Mutating a nanobody against a Pseudomonadaceae polyprenyl synthetase

The target was polyprenyl synthetase from Pseudomonadaceae, possibly a single domain of it: MQVYARAIGLAFQVQDDILDVESDTATLGKRQGADIARDKPTYPALLGLEAAKHYALELRDQALQALSPFDAAAEPLRQLARYIVERRH

The starting nanobody, numbered sequentially, was: QVQLQESGGGLVQAGGSLRLSCAASGSISSIIGMGWYRQAPGKQREFVAISFSRSTVYAGSVKGRFTISRDNAKNTVYLQMNSLEPEDTAVYYCNVPTLLGDYWGQGTQVTVSA

Structure prediction before any mutation:
């Protein structure tokens, strides 16, 4: 479970950063995104937004792989991994 | 806990090609991706390319000219750099994100002369 927990924790952080950049870009698209880049580094700022999205998907896949030895009782944890990268709020 | 060995840099004329390599060793089971960043003098480090298990991503400025590939048996990532331009001159760093930390090579100089 250590691998699952680490992958989920990173995926939450990466997805939050992606959503913050996408929300700020949609809101600030008329004003440029310079203010976003002046906060502490985020995964989109370090990797680029496209690469950050792929990083989040890789972390989901690693979390799901960590659950492969388990049966249907682990399905709620599998759904959490999928939800993290699919959520839009 | 992950050691990185970079090679393949050097001096090349504009229009030429170079191939960089980076071999990872140590605690490699937690590797998420393998990729490359670069830093030109006086500029911030910028993303070049990264290979994940089923996808690759390139910076727009290198797409079509650079190709990233991996040899998973050797835990080695390669960057084939074609159609090099003077603006590609930089120190190129191997980057290996893992579940346990983010690892960087020591850098290899690439110099493209006009």
């Amino acid at each position: 479970m250590q691998v699952y927990a680490r992958a989920i924790g990173l995926a939450f952080q990466v997805q939050d950063d992606i959503l913050d950049v996408e929300s700020d870009t949609a809101t600030l698209g008329k004003r440029q995104g310079a203010d976003i880049a002046r906060d502490k580094p985020t995964y989109p700022a370090l990797l680029g937004l496209e690469a950050a999205k792929h990083y989040a998907l890789e972390l989901r896949d690693q979390a799901l792989q960590a659950l492969s030895p388990f049966d249907a009782a682990a399905e709620p944890l599998r759904q959490l991994a999928r939800y993290i990268v699919e959520r839009r709020h | 806990q992950v050691q990185l060995q970079e090679s393949g840099g050097g001096l090349v004329q504009a229009g030429g090609s170079l191939r960089l390599s980076c071999a990872a060793s140590g605690s490699i089971s937690s590797i998420i991706g393998m990729g490359w960043y670069r830093q030109a003098p006086g500029k911030q480090r910028e993303f070049v390319a990264i290979s994940f298990s089923r996808s690759t991503v390139y910076a727009g400025s290198v797409k079509g000219r650079f190709t990233i590939s991996r040899d998973n048996a050797k835990n080695t990532v390669y960057l084939q750099m074609n159609s090099l331009e003077p603006e590609d001159t930089a120190v190129y760093y191997c980057n290996v994100p893992t579940l346990l930390g983010d690892y960087w090579g020591q850098g290899t100089q690439v110099t493209v002369s006009a």

All structures, and all verdicts on whether binding rose, fell or held, were computed rather than measured.

Candidate 1 put Leu100Phe into the nanobody's CDR3, where the leucine lay against the target's Arg6. It was superior by the score and became the working design. Phenylalanine kept the same partner, and its flat ring probably made a better surface for the arginine's long chain and charged tip.

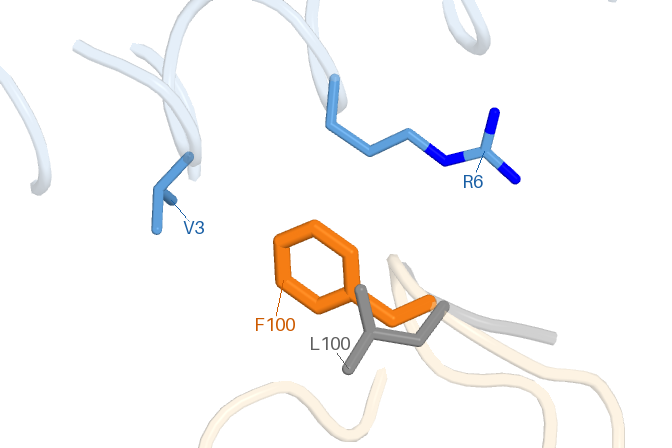
Leu100Phe near target Val3 and Arg6, with the old side chain gray, the new one orange and target residues blue. In every panel, a dashed line is a polar contact in that particular model; a bond that most other predictions lack is treated as absent in the text.

Candidate 2 tried Leu99Ile next door. Leu99 touched the target's Ala7 and Gln62 and made a backbone hydrogen bond to its Arg6. The score rated this inferior, and leucine stayed. Isoleucine preserved those interactions and added packing on Arg6, so the contacts did not explain the drop.

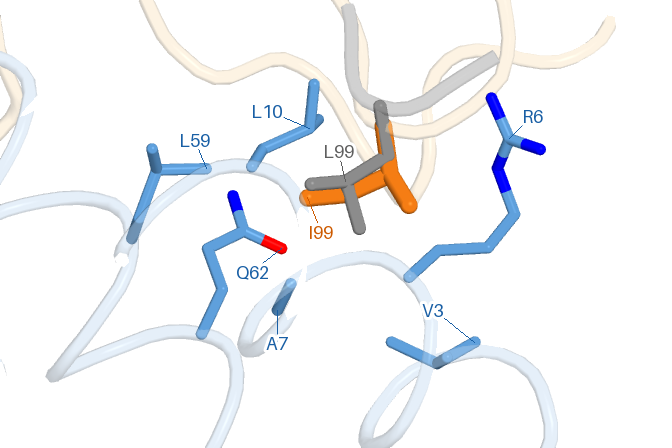
Leu99Ile with target Arg6, Ala7 and Gln62.

Candidate 3 carried Asp102Tyr, at a CDR3 residue with no consistent target contact. It came out far inferior and was discarded. The complex could no longer be predicted with confidence, which left no trustworthy contacts to account for the result.

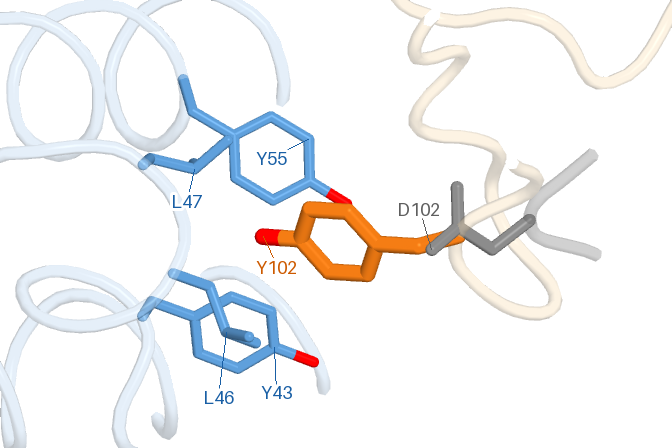
Asp102Tyr beside target Tyr43, Leu46, Leu47 and Tyr55.

Candidate 4 changed CDR2 with Ile50Pro/Ser53His/Ser55Ala. Ile50 grazed the target's Ala51, Ser53 hydrogen-bonded to target Glu58, and Ser55 both touched and hydrogen-bonded to target His54. By the score it was far inferior, with no reliable binding mode. Losing the serine hydroxyls or straining the backbone with proline might have been responsible, but the three could not be separated.

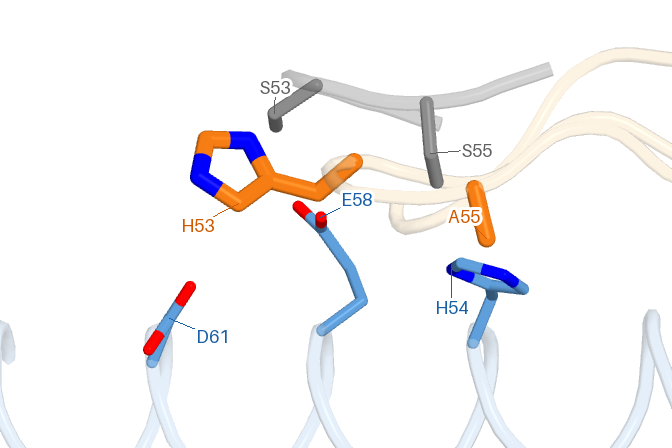
Ser55Ala and Ser53His near target His54, Glu58 and Asp61.

Candidate 5 was Ser55Val alone, replacing the serine bonded to the target's His54. This proved far inferior to the working design, and its placement on the target was uncertain. Valine is branched and has no hydroxyl, so the site probably needed a small hydrogen-bonding side chain.

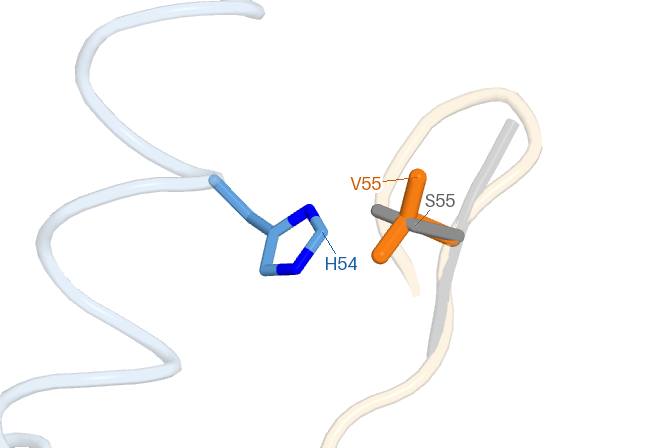
Ser55Val next to target His54.

Candidate 6 introduced two charges with Ser55Asp/Leu99Lys, at the serine on target His54 and the leucine on target Ala7 and Gln62. The pair scored as far inferior and gave no dependable complex. Aspartate may have been a poor stand-in for the hydroxyl, or lysine may have disliked a partly nonpolar site close to the target's positive Arg6.

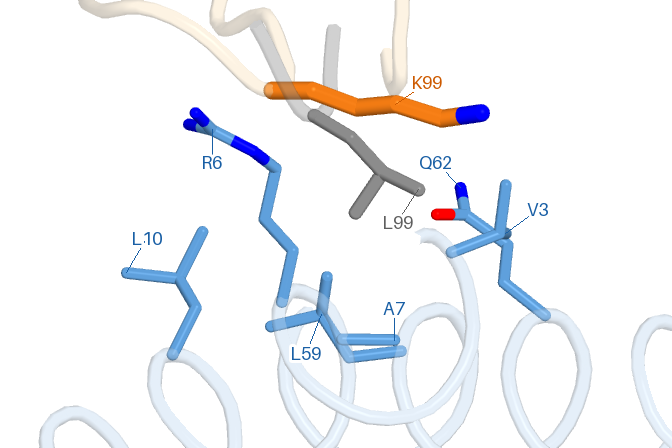
Leu99Lys among target Arg6, Ala7, Leu10 and Gln62.

Candidate 7 combined Ile31Gly/Ser55Phe. Ile31, in CDR1, made a backbone hydrogen bond to the target's Gln62, while Ser55 held target His54. The result was far inferior by the score, without a convincing pose. A bulky ring in place of serine was a plausible cause, although glycine could also have loosened CDR1.

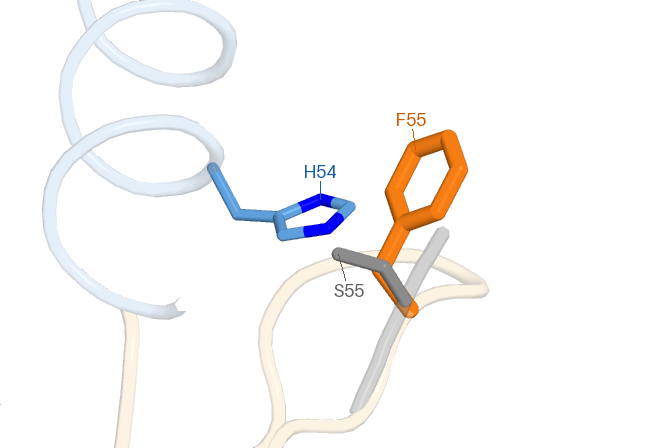
Ser55Phe next to target His54.

Candidate 8 made the single mutation Leu99Phe, at the leucine resting on the target's Ala7 and Gln62. It ranked as far inferior, and the nanobody could not be placed reliably. Since phenylalanine is also hydrophobic, size or shape was the likelier problem: a rigid ring may not have fitted against these helices.

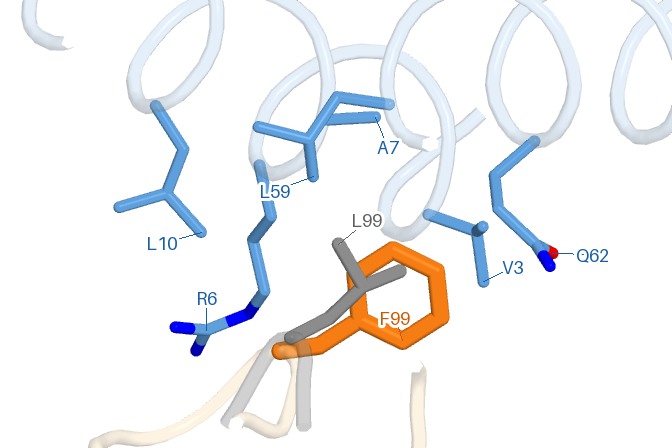
Leu99Phe among target Ala7, Leu10, Leu59 and Gln62.

Candidate 9 was Ser53Asn/Arg54Ser/Pro97Ser. Ser53 hydrogen-bonded to the target's Glu58, Arg54 formed a salt bridge with target Asp61 while sitting near the like-charged Arg60, and Pro97 in CDR3 lay on target Tyr55. The score put it far below the working design, with no credible pose. Giving up both a salt bridge and a nonpolar contact may have cost too much, though no mutation was isolated.

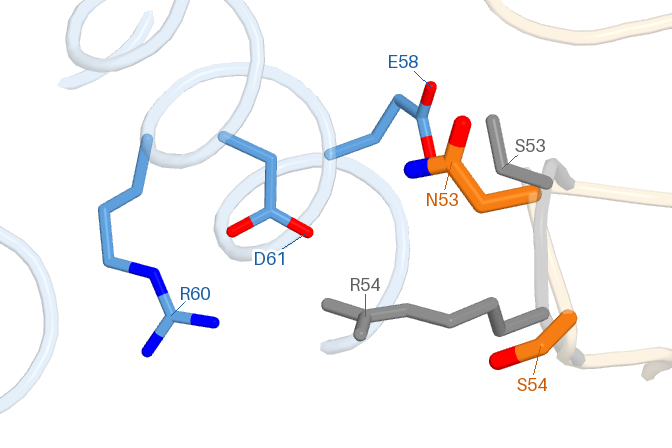
Ser53Asn and Arg54Ser near target Glu58, Arg60 and Asp61.

Candidate 10 brought in Ser30Gly/Ile32Val/Phe100Tyr. Ser30 only brushed the target's Gln62, Ile32 sat against target Tyr55, Glu58 and Leu59, and Phe100 covered target Arg6. It was about level by the score, so the working design stayed unchanged. All three replacements kept the same partners, suggesting that these modest changes were tolerated together.

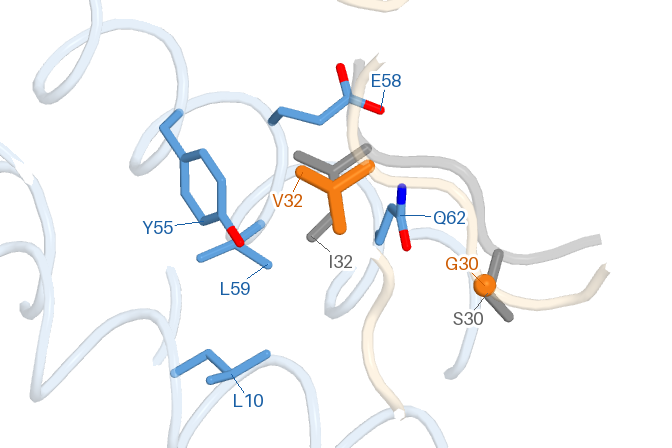
Ile32Val and Ser30Gly near target Tyr55, Glu58, Leu59 and Gln62.

Candidate 11 paired Leu99Phe/Phe100Arg, altering the leucine on target Ala7 and Gln62 and the ring on target Arg6. It was far inferior, and no trustworthy complex emerged. One arginine facing another might repel, but Leu99Phe had done as badly alone, so little could be concluded about position 100.

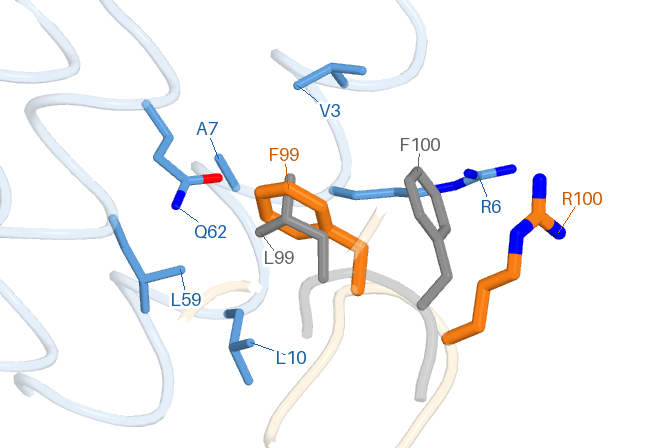
Leu99Phe and Phe100Arg near target Val3, Arg6, Ala7 and Gln62.

Candidate 12 carried Ser53Pro/Pro97Leu. The serine hydrogen-bonded to the target's Glu58 through both backbone and side chain, and the proline touched target Tyr55. The score judged it superior, making it the new working design. Pro53 now packed against Glu58, and Leu97 reached target Leu47 as well as Tyr55. The nanobody's Arg54 gained a backbone hydrogen bond to Glu58, and its Tyr37 gained one to the Leu47 backbone. In CDR1, Ile31 lost its bond to target Gln62, and Ile32 traded Glu58 and Leu59 for Gln62. Broader hydrophobic contact may have helped, with Arg54 compensating for the serine's lost bonds, but neither mutation was tested alone.

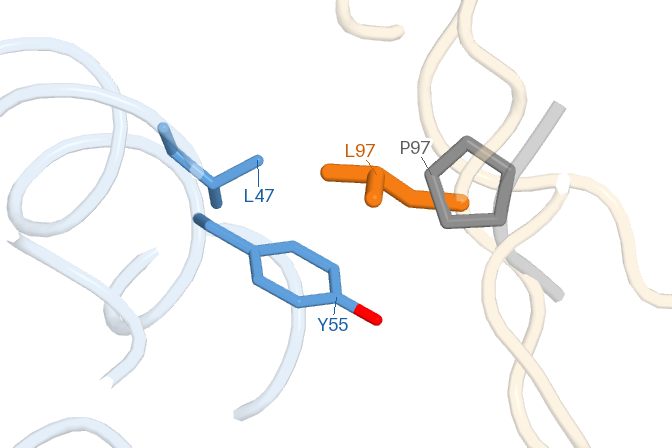
Pro97Leu with target Leu47 and Tyr55.

Candidate 13 tried Phe52Thr/Thr98Asp. Phe52 in CDR2 lay across the target's His54, Tyr55 and Glu58, and Thr98 in CDR3 made a backbone hydrogen bond to that Tyr55. This pair was far inferior by the score and lacked a reliable pose. Threonine probably could not fill the ring's space, though the added negative charge may also have hurt.

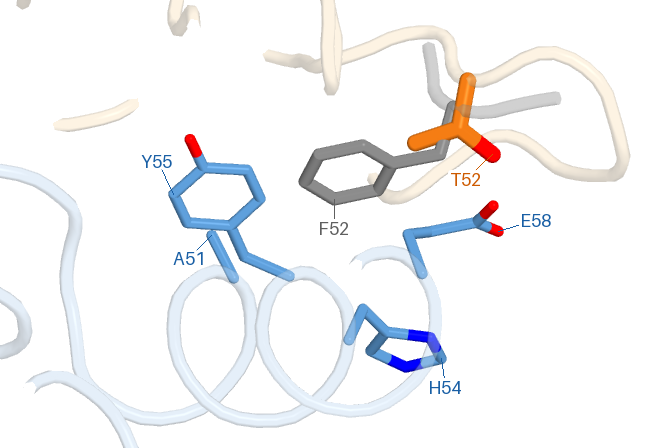
Phe52Thr against target Ala51, His54, Tyr55 and Glu58.

Candidate 14 combined Ile32Val/Leu99Ile/Asp102Tyr. By then, Ile32 touched the target's Tyr55 and Gln62, Leu99 touched target Ala7 and Arg6 with a backbone bond to the latter, and Asp102 hydrogen-bonded to target Tyr43. The combination was superior, and all three mutations entered the working design. Val32 kept only Gln62, while Ile99 gave up the backbone bond and packed on target Val3, Arg6, Leu59 and Gln62. Tyr102 lay against target Tyr43 and Leu46. The nanobody's Gly101 also gained a backbone hydrogen bond to Tyr55, and its Arg54 packed on target Asp61.

Leu99Ile and Asp102Tyr had each been inferior alone, so context mattered. The mutations from candidate 12, or the smaller Val32, may have let CDR3 settle differently and use these nonpolar surfaces.

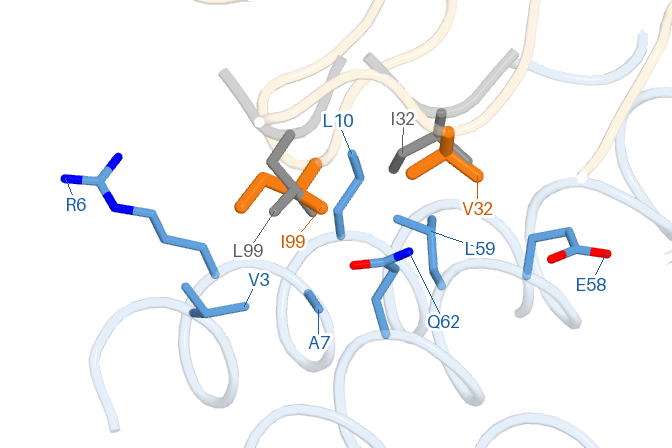
Leu99Ile and Ile32Val near target Val3, Arg6, Leu59 and Gln62.

Candidate 15 was Val57Met/Asn95Leu. Val57 in CDR2 touched the target's Glu50 and His54, and Asn95 in CDR3 barely reached target Leu47. Superior by the score, it took over as the working design. Met57 added target Ala51 to its partners, Leu95 remained marginal, and the nanobody's Arg54 lost its packing on Asp61. The longer, flexible methionine may have followed the helix surface better, although a contribution from leucine could not be excluded.

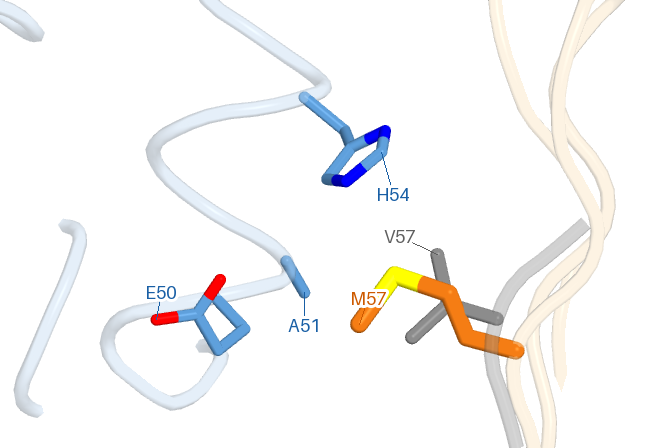
Val57Met with target Glu50, Ala51 and His54.

Candidate 16 carried Ser55Asp/Leu95Tyr, replacing the serine bonded to target His54 and the leucine skimming target Leu47. It turned out far inferior, with an uncertain pose, and was dropped. That matched every other replacement of Ser55, though crowding by the tyrosine was also possible.

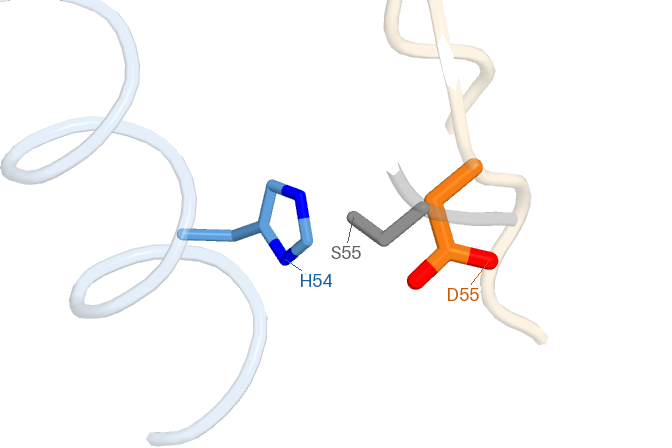
Ser55Asp next to target His54.

The best design overall was candidate 15, far superior to the start by the score and with a confidently predicted interface. It carried Ile32Val/Ser53Pro/Val57Met/Asn95Leu/Pro97Leu/Leu99Ile/Leu100Phe/Asp102Tyr.

Its sequence was: QVQLQESGGGLVQAGGSLRLSCAASGSISSIVGMGWYRQAPGKQREFVAISFPRSTMYAGSVKGRFTISRDNAKNTVYLQMNSLEPEDTAVYYCLVLTIFGYYWGQGTQVTVSA

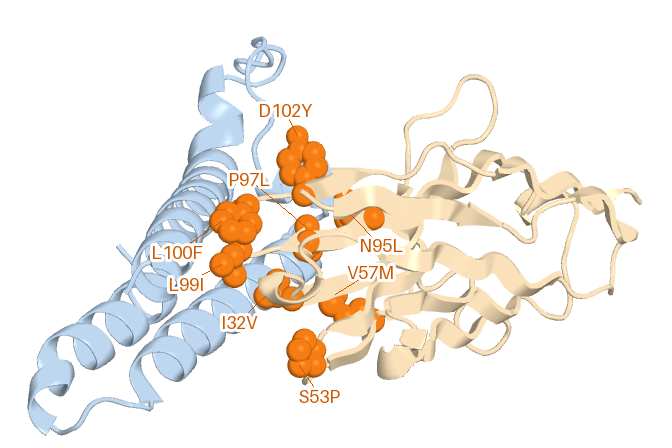
The final complex, with the target pale blue, the nanobody pale orange and side chains that differ from the start as orange spheres.

Along the target helix running from Glu50 to Gln62, the predictions favored a small hydroxyl at nanobody position 55, bonded to His54, and a ring at 52, covering His54, Tyr55 and Glu58. The best design supported these with Pro53 on Glu58, Met57 on Glu50, Ala51 and His54, and Arg54 paired with Asp61.

In CDR3 they favored hydrophobic side chains matched to the space: leucine at 97 on target Leu47 and Tyr55, an aliphatic residue at 99 by target Ala7 and Gln62, and an aromatic at 100 on target Arg6. The backbones of Thr98 and Gly101 bonded to target Tyr55, while framework Tyr37 and Trp104 covered target Leu47 and Leu46. Ile99 and Tyr102, the latter on target Tyr43 and Leu46, were favored only alongside other mutations.

The predictions argued most clearly against replacing Ser55 or putting a ring at 99. Lysine at 99 and the loss of Phe52 or Arg54 also looked risky, though each was seen only in combination.